User: The target is a PAAR domain-containing protein from Comamonadaceae: MMPYSRAFIREGDTTTAGGRVIAAPQPYPNLLGSKHATFEGDPVACPACKSTGMTRCVQPFRTNTAVDGRQRSLDGDLCICHCTTPPRLVALHHNMTMGFTAREVAAKPGCEAWLAYAGHSTSLTAFDEYFVAHDKTTGEPVSGFSYGLESSAGEYTGEVYDDGASVKAYSGTAEKIALQYMSQTTIGIRP
The starting minibinder is: RFFEREVEKNGEPFPVYRIRSPNSSSIKLSVEIDGRELTLEFRSRSPPLEVELKFPGVRLLEVQ

A model of the two together, with the target as the first chain:
Amino acid sequence: MMPYSRAFIREGDTTTAGGRVIAAPQPYPNLLGSKHATFEGDPVACPACKSTGMTRCVQPFRTNTAVDGRQRSLDGDLCICHCTTPPRLVALHHNMTMGFTAREVAAKPGCEAWLAYAGHSTSLTAFDEYFVAHDKTTGEPVSGFSYGLESSAGEYTGEVYDDGASVKAYSGTAEKIALQYMSQTTIGIRP
Amino acid sequence: RFFEREVEKNGEPFPVYRIRSPNSSSIKLSVEIDGRELTLEFRSRSPPLEVELKFPGVRLLEVQ
């Protein structure tokens, strides 16, 4: 099930500040009907602050890039201009969209602002679990350990921070986290 | 005090430890990993919390 949906942005779409998105040239056409799709960094004419801004992609999105590597713009992306609060892009048409599952959104950091803007509950990302590691004898935080964590939302890997903490593993359901490995990662150590 | 089962990885069995805390948002474990004794404190925003240790080379020493 895909409870979340974001329309594709095309040239001529607007912003919450009355701006207009402009498709920068591409080597090959990227058309949505008769209009060009826009991508991260494309210009935005912003009448509210009288500047030319640029689009910035915000989560959630899946990788979908032009041939030059720039990510496709979606409804609710930011317009980075001289406005104190960045306006958001507004799609005029909703016939082509990118959909997301609850699991996808729970696994992606940084979705909260878009969820709030779009009128969705943020409770699906309310569960996070992590660990803190200390040396048992000294009580001091450990370093030089890598780890793998698994939650219902996926896998998270890293090296413990200087305070001994792991990254937070987000989930759409409370209660279960698995430590899938933990080992010293000192330079020169091979698995 | 804690649940242990064997699983196989490439034909080699190893224990899986499972620790449940229905009424707490924190589980503290004493473990040995790579010859070092560590305290791992798992944290969540709210109960319940269940932690699973799923790899060879961990030895569970104590649950607090």

Advisor: All structures and effects here come from computer predictions, with nothing measured in a lab.

User: What does K9->R + S21->R + K54->A do to the binder?

Advisor: Only K54 has steady contacts, including a salt bridge to target E150 and packing against A178. Predicted binding is essentially unchanged, so the start remains the incumbent. A54 keeps the backbone hydrogen bond to target L179, suggesting that the lysine side chain is dispensable.

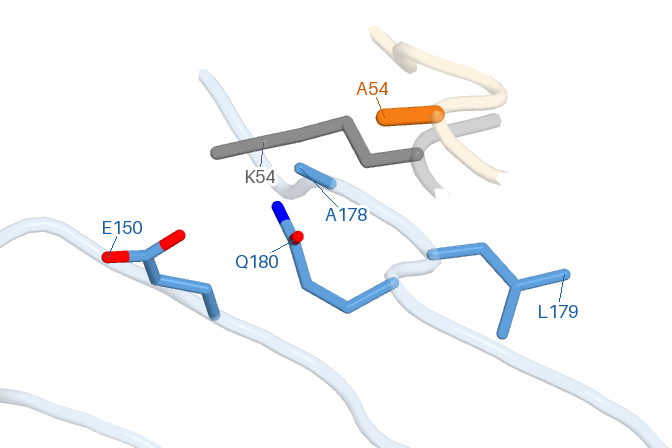
K54->A is shown with the old side chain gray, the new orange, and target E150, A178 and L179 blue. The close-ups each come from a single predicted structure, whose polar contacts are dashed; a bond that most other predictions lack is treated as absent in the text.

User: And K9->R + R18->V + N23->R + E50->L?

Advisor: Target K176 lies near the binder's like-charged R18 and against its E50. The candidate scores about level with the incumbent, which stays. V18 removes the possible repulsion without evident benefit, while L50 preserves glutamate's packing and backbone bonds.

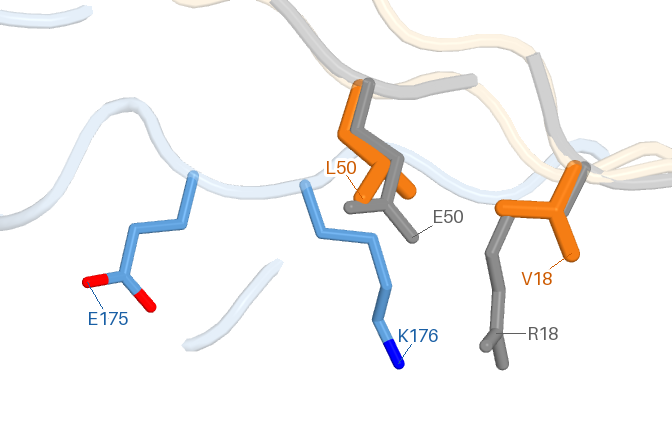
E50->L + R18->V appears beside target E175 and K176.

User: What about F42->Y + P48->D + L49->R?

Advisor: F42, on strand 4, rests against target F131 and L179, and loop residue P48 against E175. Predicted binding is weaker. R49 gains a salt bridge to target E129, but Y42 loses L179 and D48 disengages. Tyrosine's hydroxyl may suit this hydrophobic patch poorly.

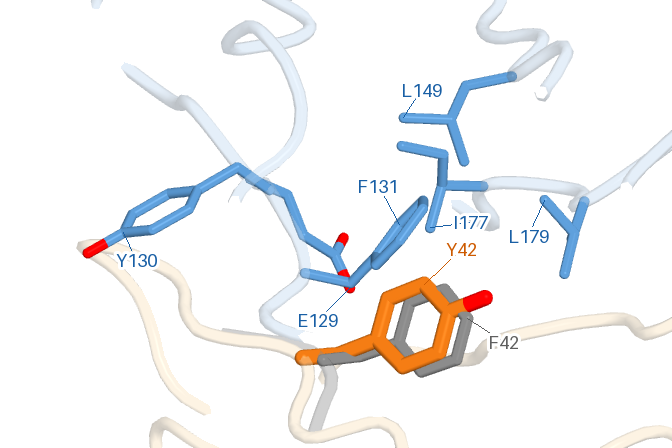
F42->Y is shown with target E129, F131 and L179.

User: How does D34->E + E41->Q + E52->N + L53->R fare?

Advisor: On strand 5, E52 touches target K176 and A178, and L53 touches L179. The modelled interaction gets weaker. N52 loses target K176 and R53 only grazes L179, while Q41 keeps its backbone bond. Putting a charge at a hydrophobic contact is a plausible cause.

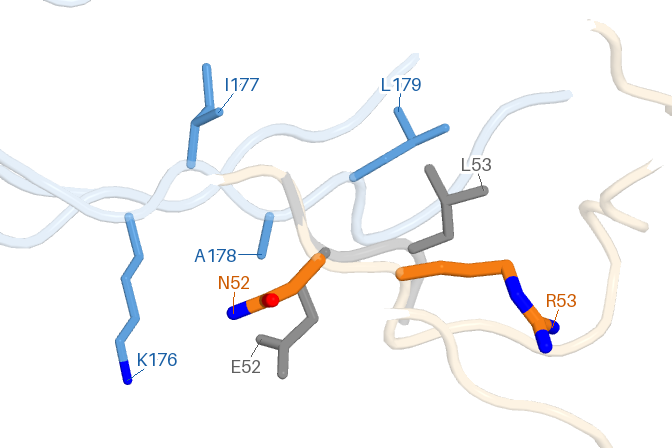
E52->N + L53->R appears with target K176, A178 and L179.

User: And P13->R + P15->T + L49->E + F55->L?

Advisor: Neither proline engages the target, whereas loop residue F55 spans target L179 through M182. This combination is predicted to diminish binding. E49 gains packing on target A174 and E175, but L55 loses Q180, perhaps because leucine covers less surface than a ring.

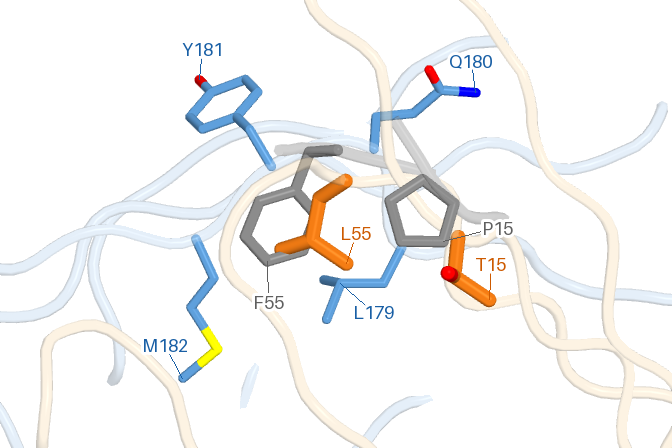
F55->L + P15->T is shown with target L179 through M182.

User: What happens with R36->M + E37->W + L53->R?

Advisor: R36 pairs with target D135, E37 touches K136, and L53 meets L179. The candidate is inferior by the score. W37 keeps the old contacts, but neutral M36 cannot form the salt bridge, and R53 again scarcely reaches target L179. Either loss could matter.

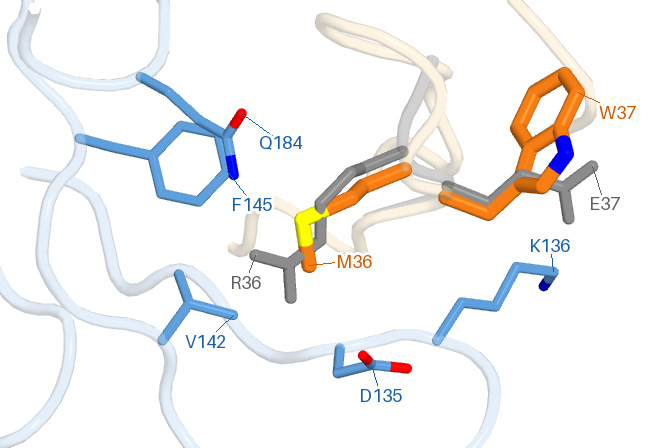
R36->M + E37->W appears near target D135, K136 and F145.

User: And P47->R + V51->I + L53->F + E62->D?

Advisor: V51 brushes target I177, and L53 lies against L179. This candidate is predicted to bind more weakly. I51 and F53 keep those contacts, so the cause is unclear, though binder F42 loses target L179, possibly through crowding.

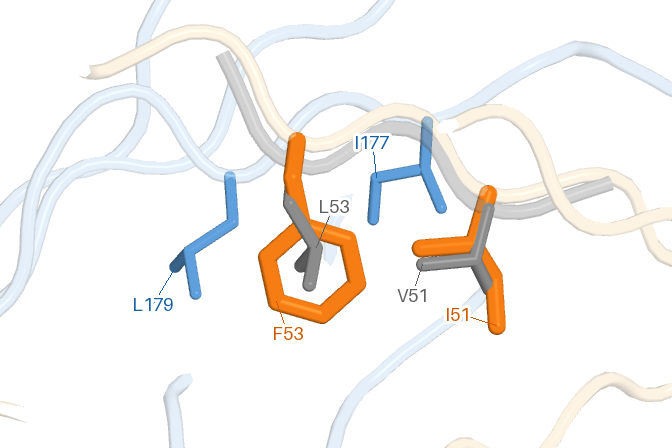
L53->F + V51->I is shown with target I177 and L179.

User: What about F2->Y + R36->K + E37->Q + F42->W?

Advisor: F2 has no steady partner; R36 contacts target D135 and F145, E37 contacts K136, and F42 contacts F131 and L179. Predicted binding is stronger, making this the incumbent. W42 additionally reaches target Y130, L149 and I177, while the other mutations leave their contacts unchanged. The larger ring probably fills the hydrophobic patch better, although its effect is not isolated.

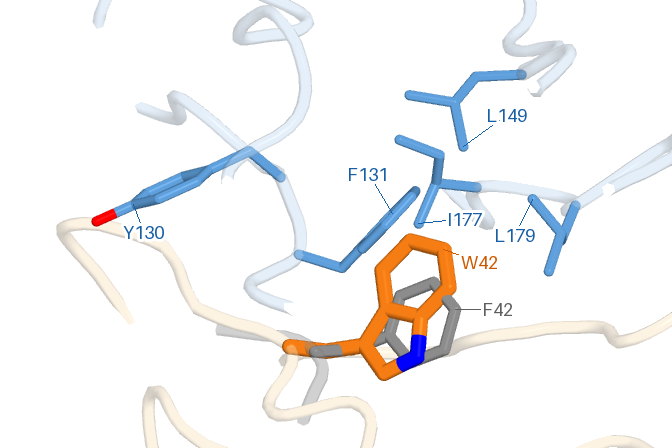
F42->W appears among target Y130, F131, L149, I177 and L179.

User: From there, what does P22->E + Q37->E + W42->F + K54->P do?

Advisor: W42 covers that patch, and K54's backbone bonds to target L179. The modelled interaction weakens. F42 covers less, and P54 touches target A178 through Q180 but loses the bond. Proline lacks a backbone NH, which may disturb strand pairing.

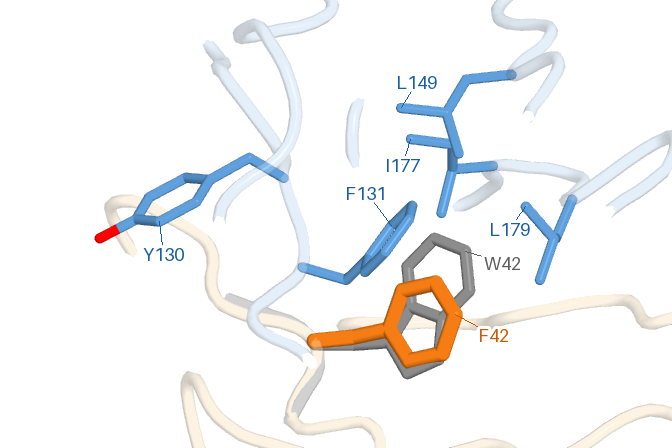
W42->F is shown with target F131, L149 and L179.

User: And Q37->E + W42->F + E50->L + K54->A?

Advisor: Besides W42's packing, Q37, E50 and K54 make backbone bonds to target K136, I177 and L179, respectively. Predicted binding is weaker than the incumbent's. Those bonds survive, but F42 loses target Y130, L149 and I177, making the smaller ring the likeliest cause.

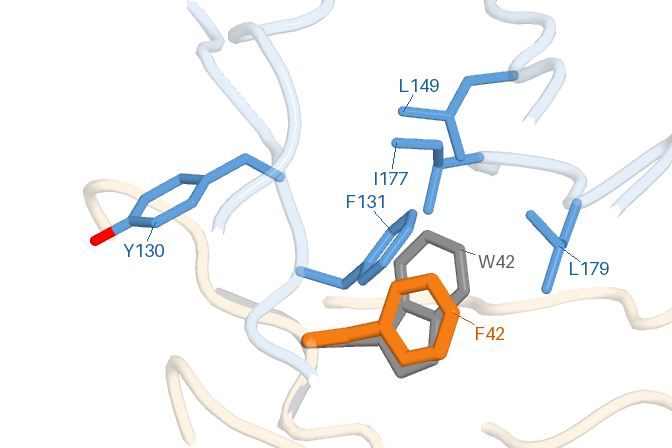
W42->F appears beside target Y130, L149 and I177.

User: How about R18->T + I33->L + P48->V + K54->D?

Advisor: R18 sits near target K176, I33 touches M182, P48 touches A174, and K54 bonds to L179. The set is predicted to diminish binding. L33 adds target F145, V48 shifts to E175, and D54 keeps its backbone bond. Elsewhere, binder K36 loses its salt bridge, but the contacts identify no clear culprit.

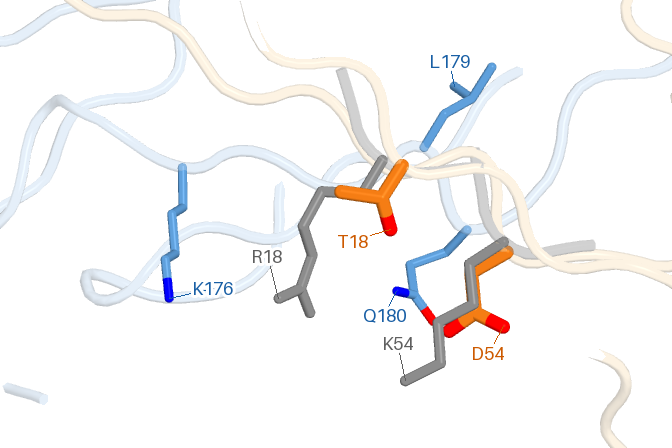
K54->D + R18->T is shown with target K176, L179 and Q180.

User: What does L38->D + T39->W + W42->H + S44->E give?

Advisor: L38 touches target F145, T39 pairs with H134, W42 covers the F131 patch, and S44 meets E129. The candidate is far inferior by the score. No reliable bound arrangement emerges, so new contacts cannot be assigned. Polar replacements for hydrophobic residues, plus an acid near target E129, may undermine the interface.

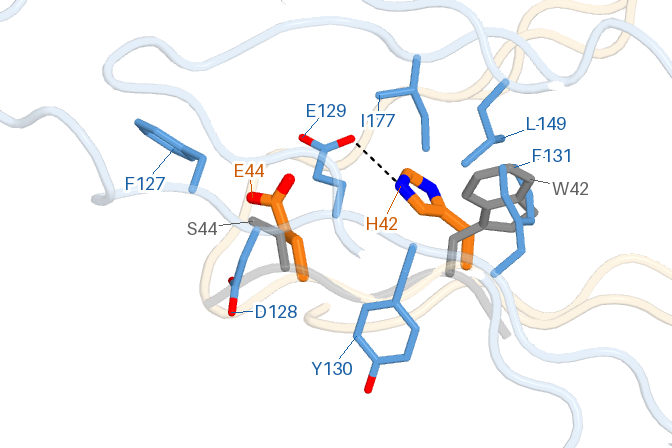
W42->H + S44->E appears with target D128, E129 and F131.

User: And D34->K + L40->I + V51->A + F55->L?

Advisor: Loop residue D34 contacts target S183 and Q184; L40 touches F131, A133 and M182; F55 also reaches M182. The modelled interaction gets weaker. K34 disengages, I40 retains only target F131, and binder positions 33, 40 and 55 all lose M182, suggesting that a hydrophobic cluster loosens.

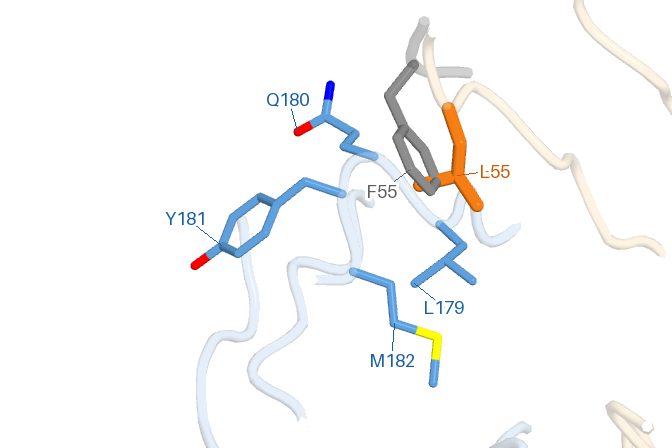
F55->L is shown with target L179 through M182.

User: What about K36->Y + T39->L + L40->I + R43->W?

Advisor: Along strand 4, K36 pairs with target D135, T39 touches K136, L40 sits in that cluster, and R43 contacts Y130 and V132. Predicted binding is much weaker. Y36 gains a hydrogen bond to target Q184 but loses the salt bridge, I40 again keeps only F131, and W43 loses V132 and the side-chain bond to Y130. Backbone pairing at 39 and 43 persists, so accumulated side-chain losses probably explain the drop.

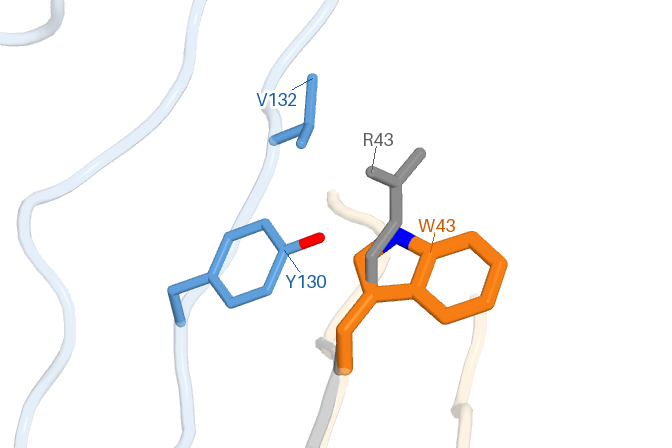
R43->W appears beside target Y130 and V132.

User: How does K9->R + K36->R + W42->F compare?

Advisor: K9 has no steady contact, K36 meets target D135 and F145, and W42 occupies the hydrophobic patch. The candidate is predicted to bind more weakly. R36 keeps both partners, while F42 reaches only target F131 and L179, again pointing to ring size.

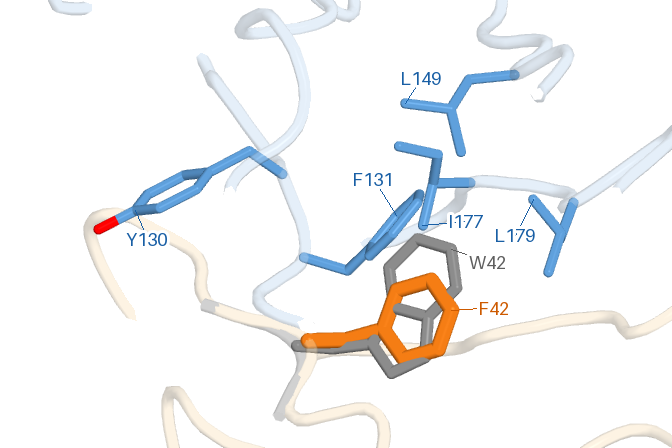
W42->F is shown among target Y130, F131, L149, I177 and L179.

User: And S21->R + E50->F + K54->A?

Advisor: Loop residue S21 has no steady partner, E50 touches target K176 and bonds to I177, and K54 bonds to L179. These mutations are predicted to boost binding, and the candidate becomes the incumbent. R21 forms a salt bridge with target E129, F50 adds a backbone bond to E175, and binder R18 also pairs with E175. Charge complementarity may help, but S21->R and K54->A appeared in an earlier neutral candidate, so their effects may depend on context.

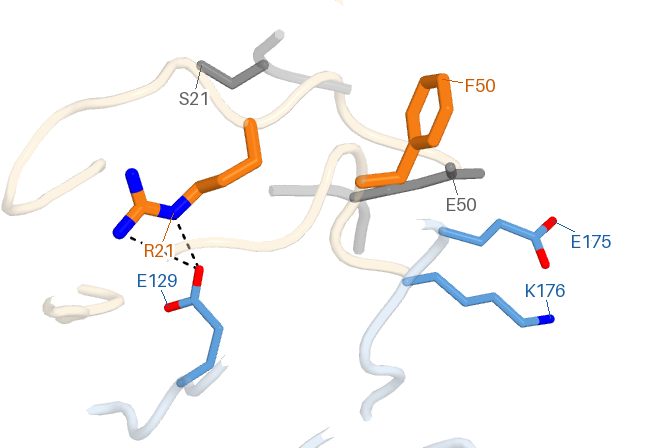
E50->F + S21->R appears with target E129, E175 and K176.

User: What does S46->K + P48->D + F50->L do?

Advisor: S46 hydrogen-bonds to target A126 and D128; P48 contacts R103, E129, K176 and I177; F50 bonds to E175 and I177. The modelled interaction gets far weaker. K46 touches only target F127, D48 disengages, and L50 loses the E175 bond. The loop may need proline's rigidity, and nearby target acids may repel aspartate.

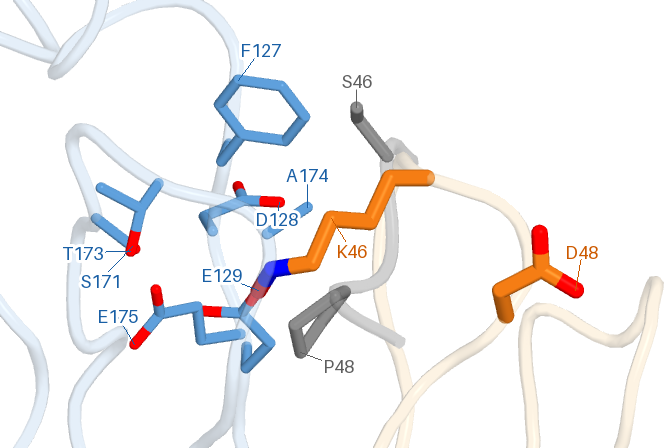
S46->K + P48->D is shown with target F127, D128, E129 and E175.

User: Which design comes out best?

Advisor: The one carrying F2->Y + S21->R + R36->K + E37->Q + F42->W + E50->F + K54->A is far superior to the start by the score, with a confidently predicted interface: RYFEREVEKNGEPFPVYRIRRPNSSSIKLSVEIDGKQLTLEWRSRSPPLFVELAFPGVRLLEVQ

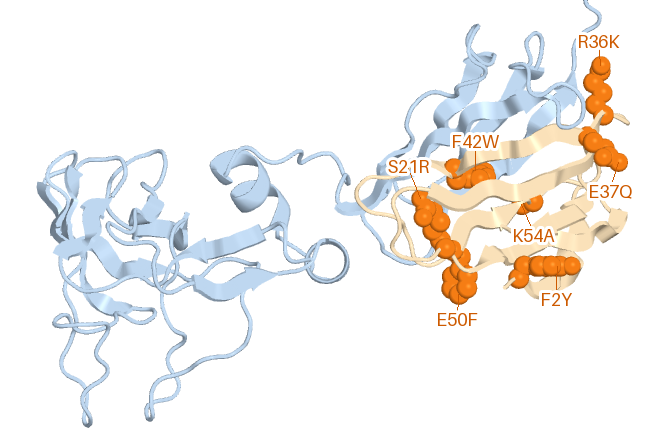
The final complex shows the target pale blue, the binder pale orange, and mutated side chains as orange spheres.

User: What does this target want from a binder?

Advisor: The predictions favor backbone pairing on two sides: binder strand 4 along target Y130 to K136, and strand 5 along E175 to L179. Between them, they favor tryptophan at 42 against target F131, L149 and L179, supported by hydrophobic binder residues I33, L38, L40, L53 and F55. Around the edge, they favor basic side chains at binder 21, 36 and 43, aspartate at 34, and a loop retaining S46 and P48. Binder positions 50 and 54 seem to work mainly through their backbones.

Candidates fare worse with smaller rings at 42, charges at 38 or 53, isoleucine at 40, leucine at 55, aspartate at 48 or proline at 54. Because the mutations come in groups, each individual preference remains an inference.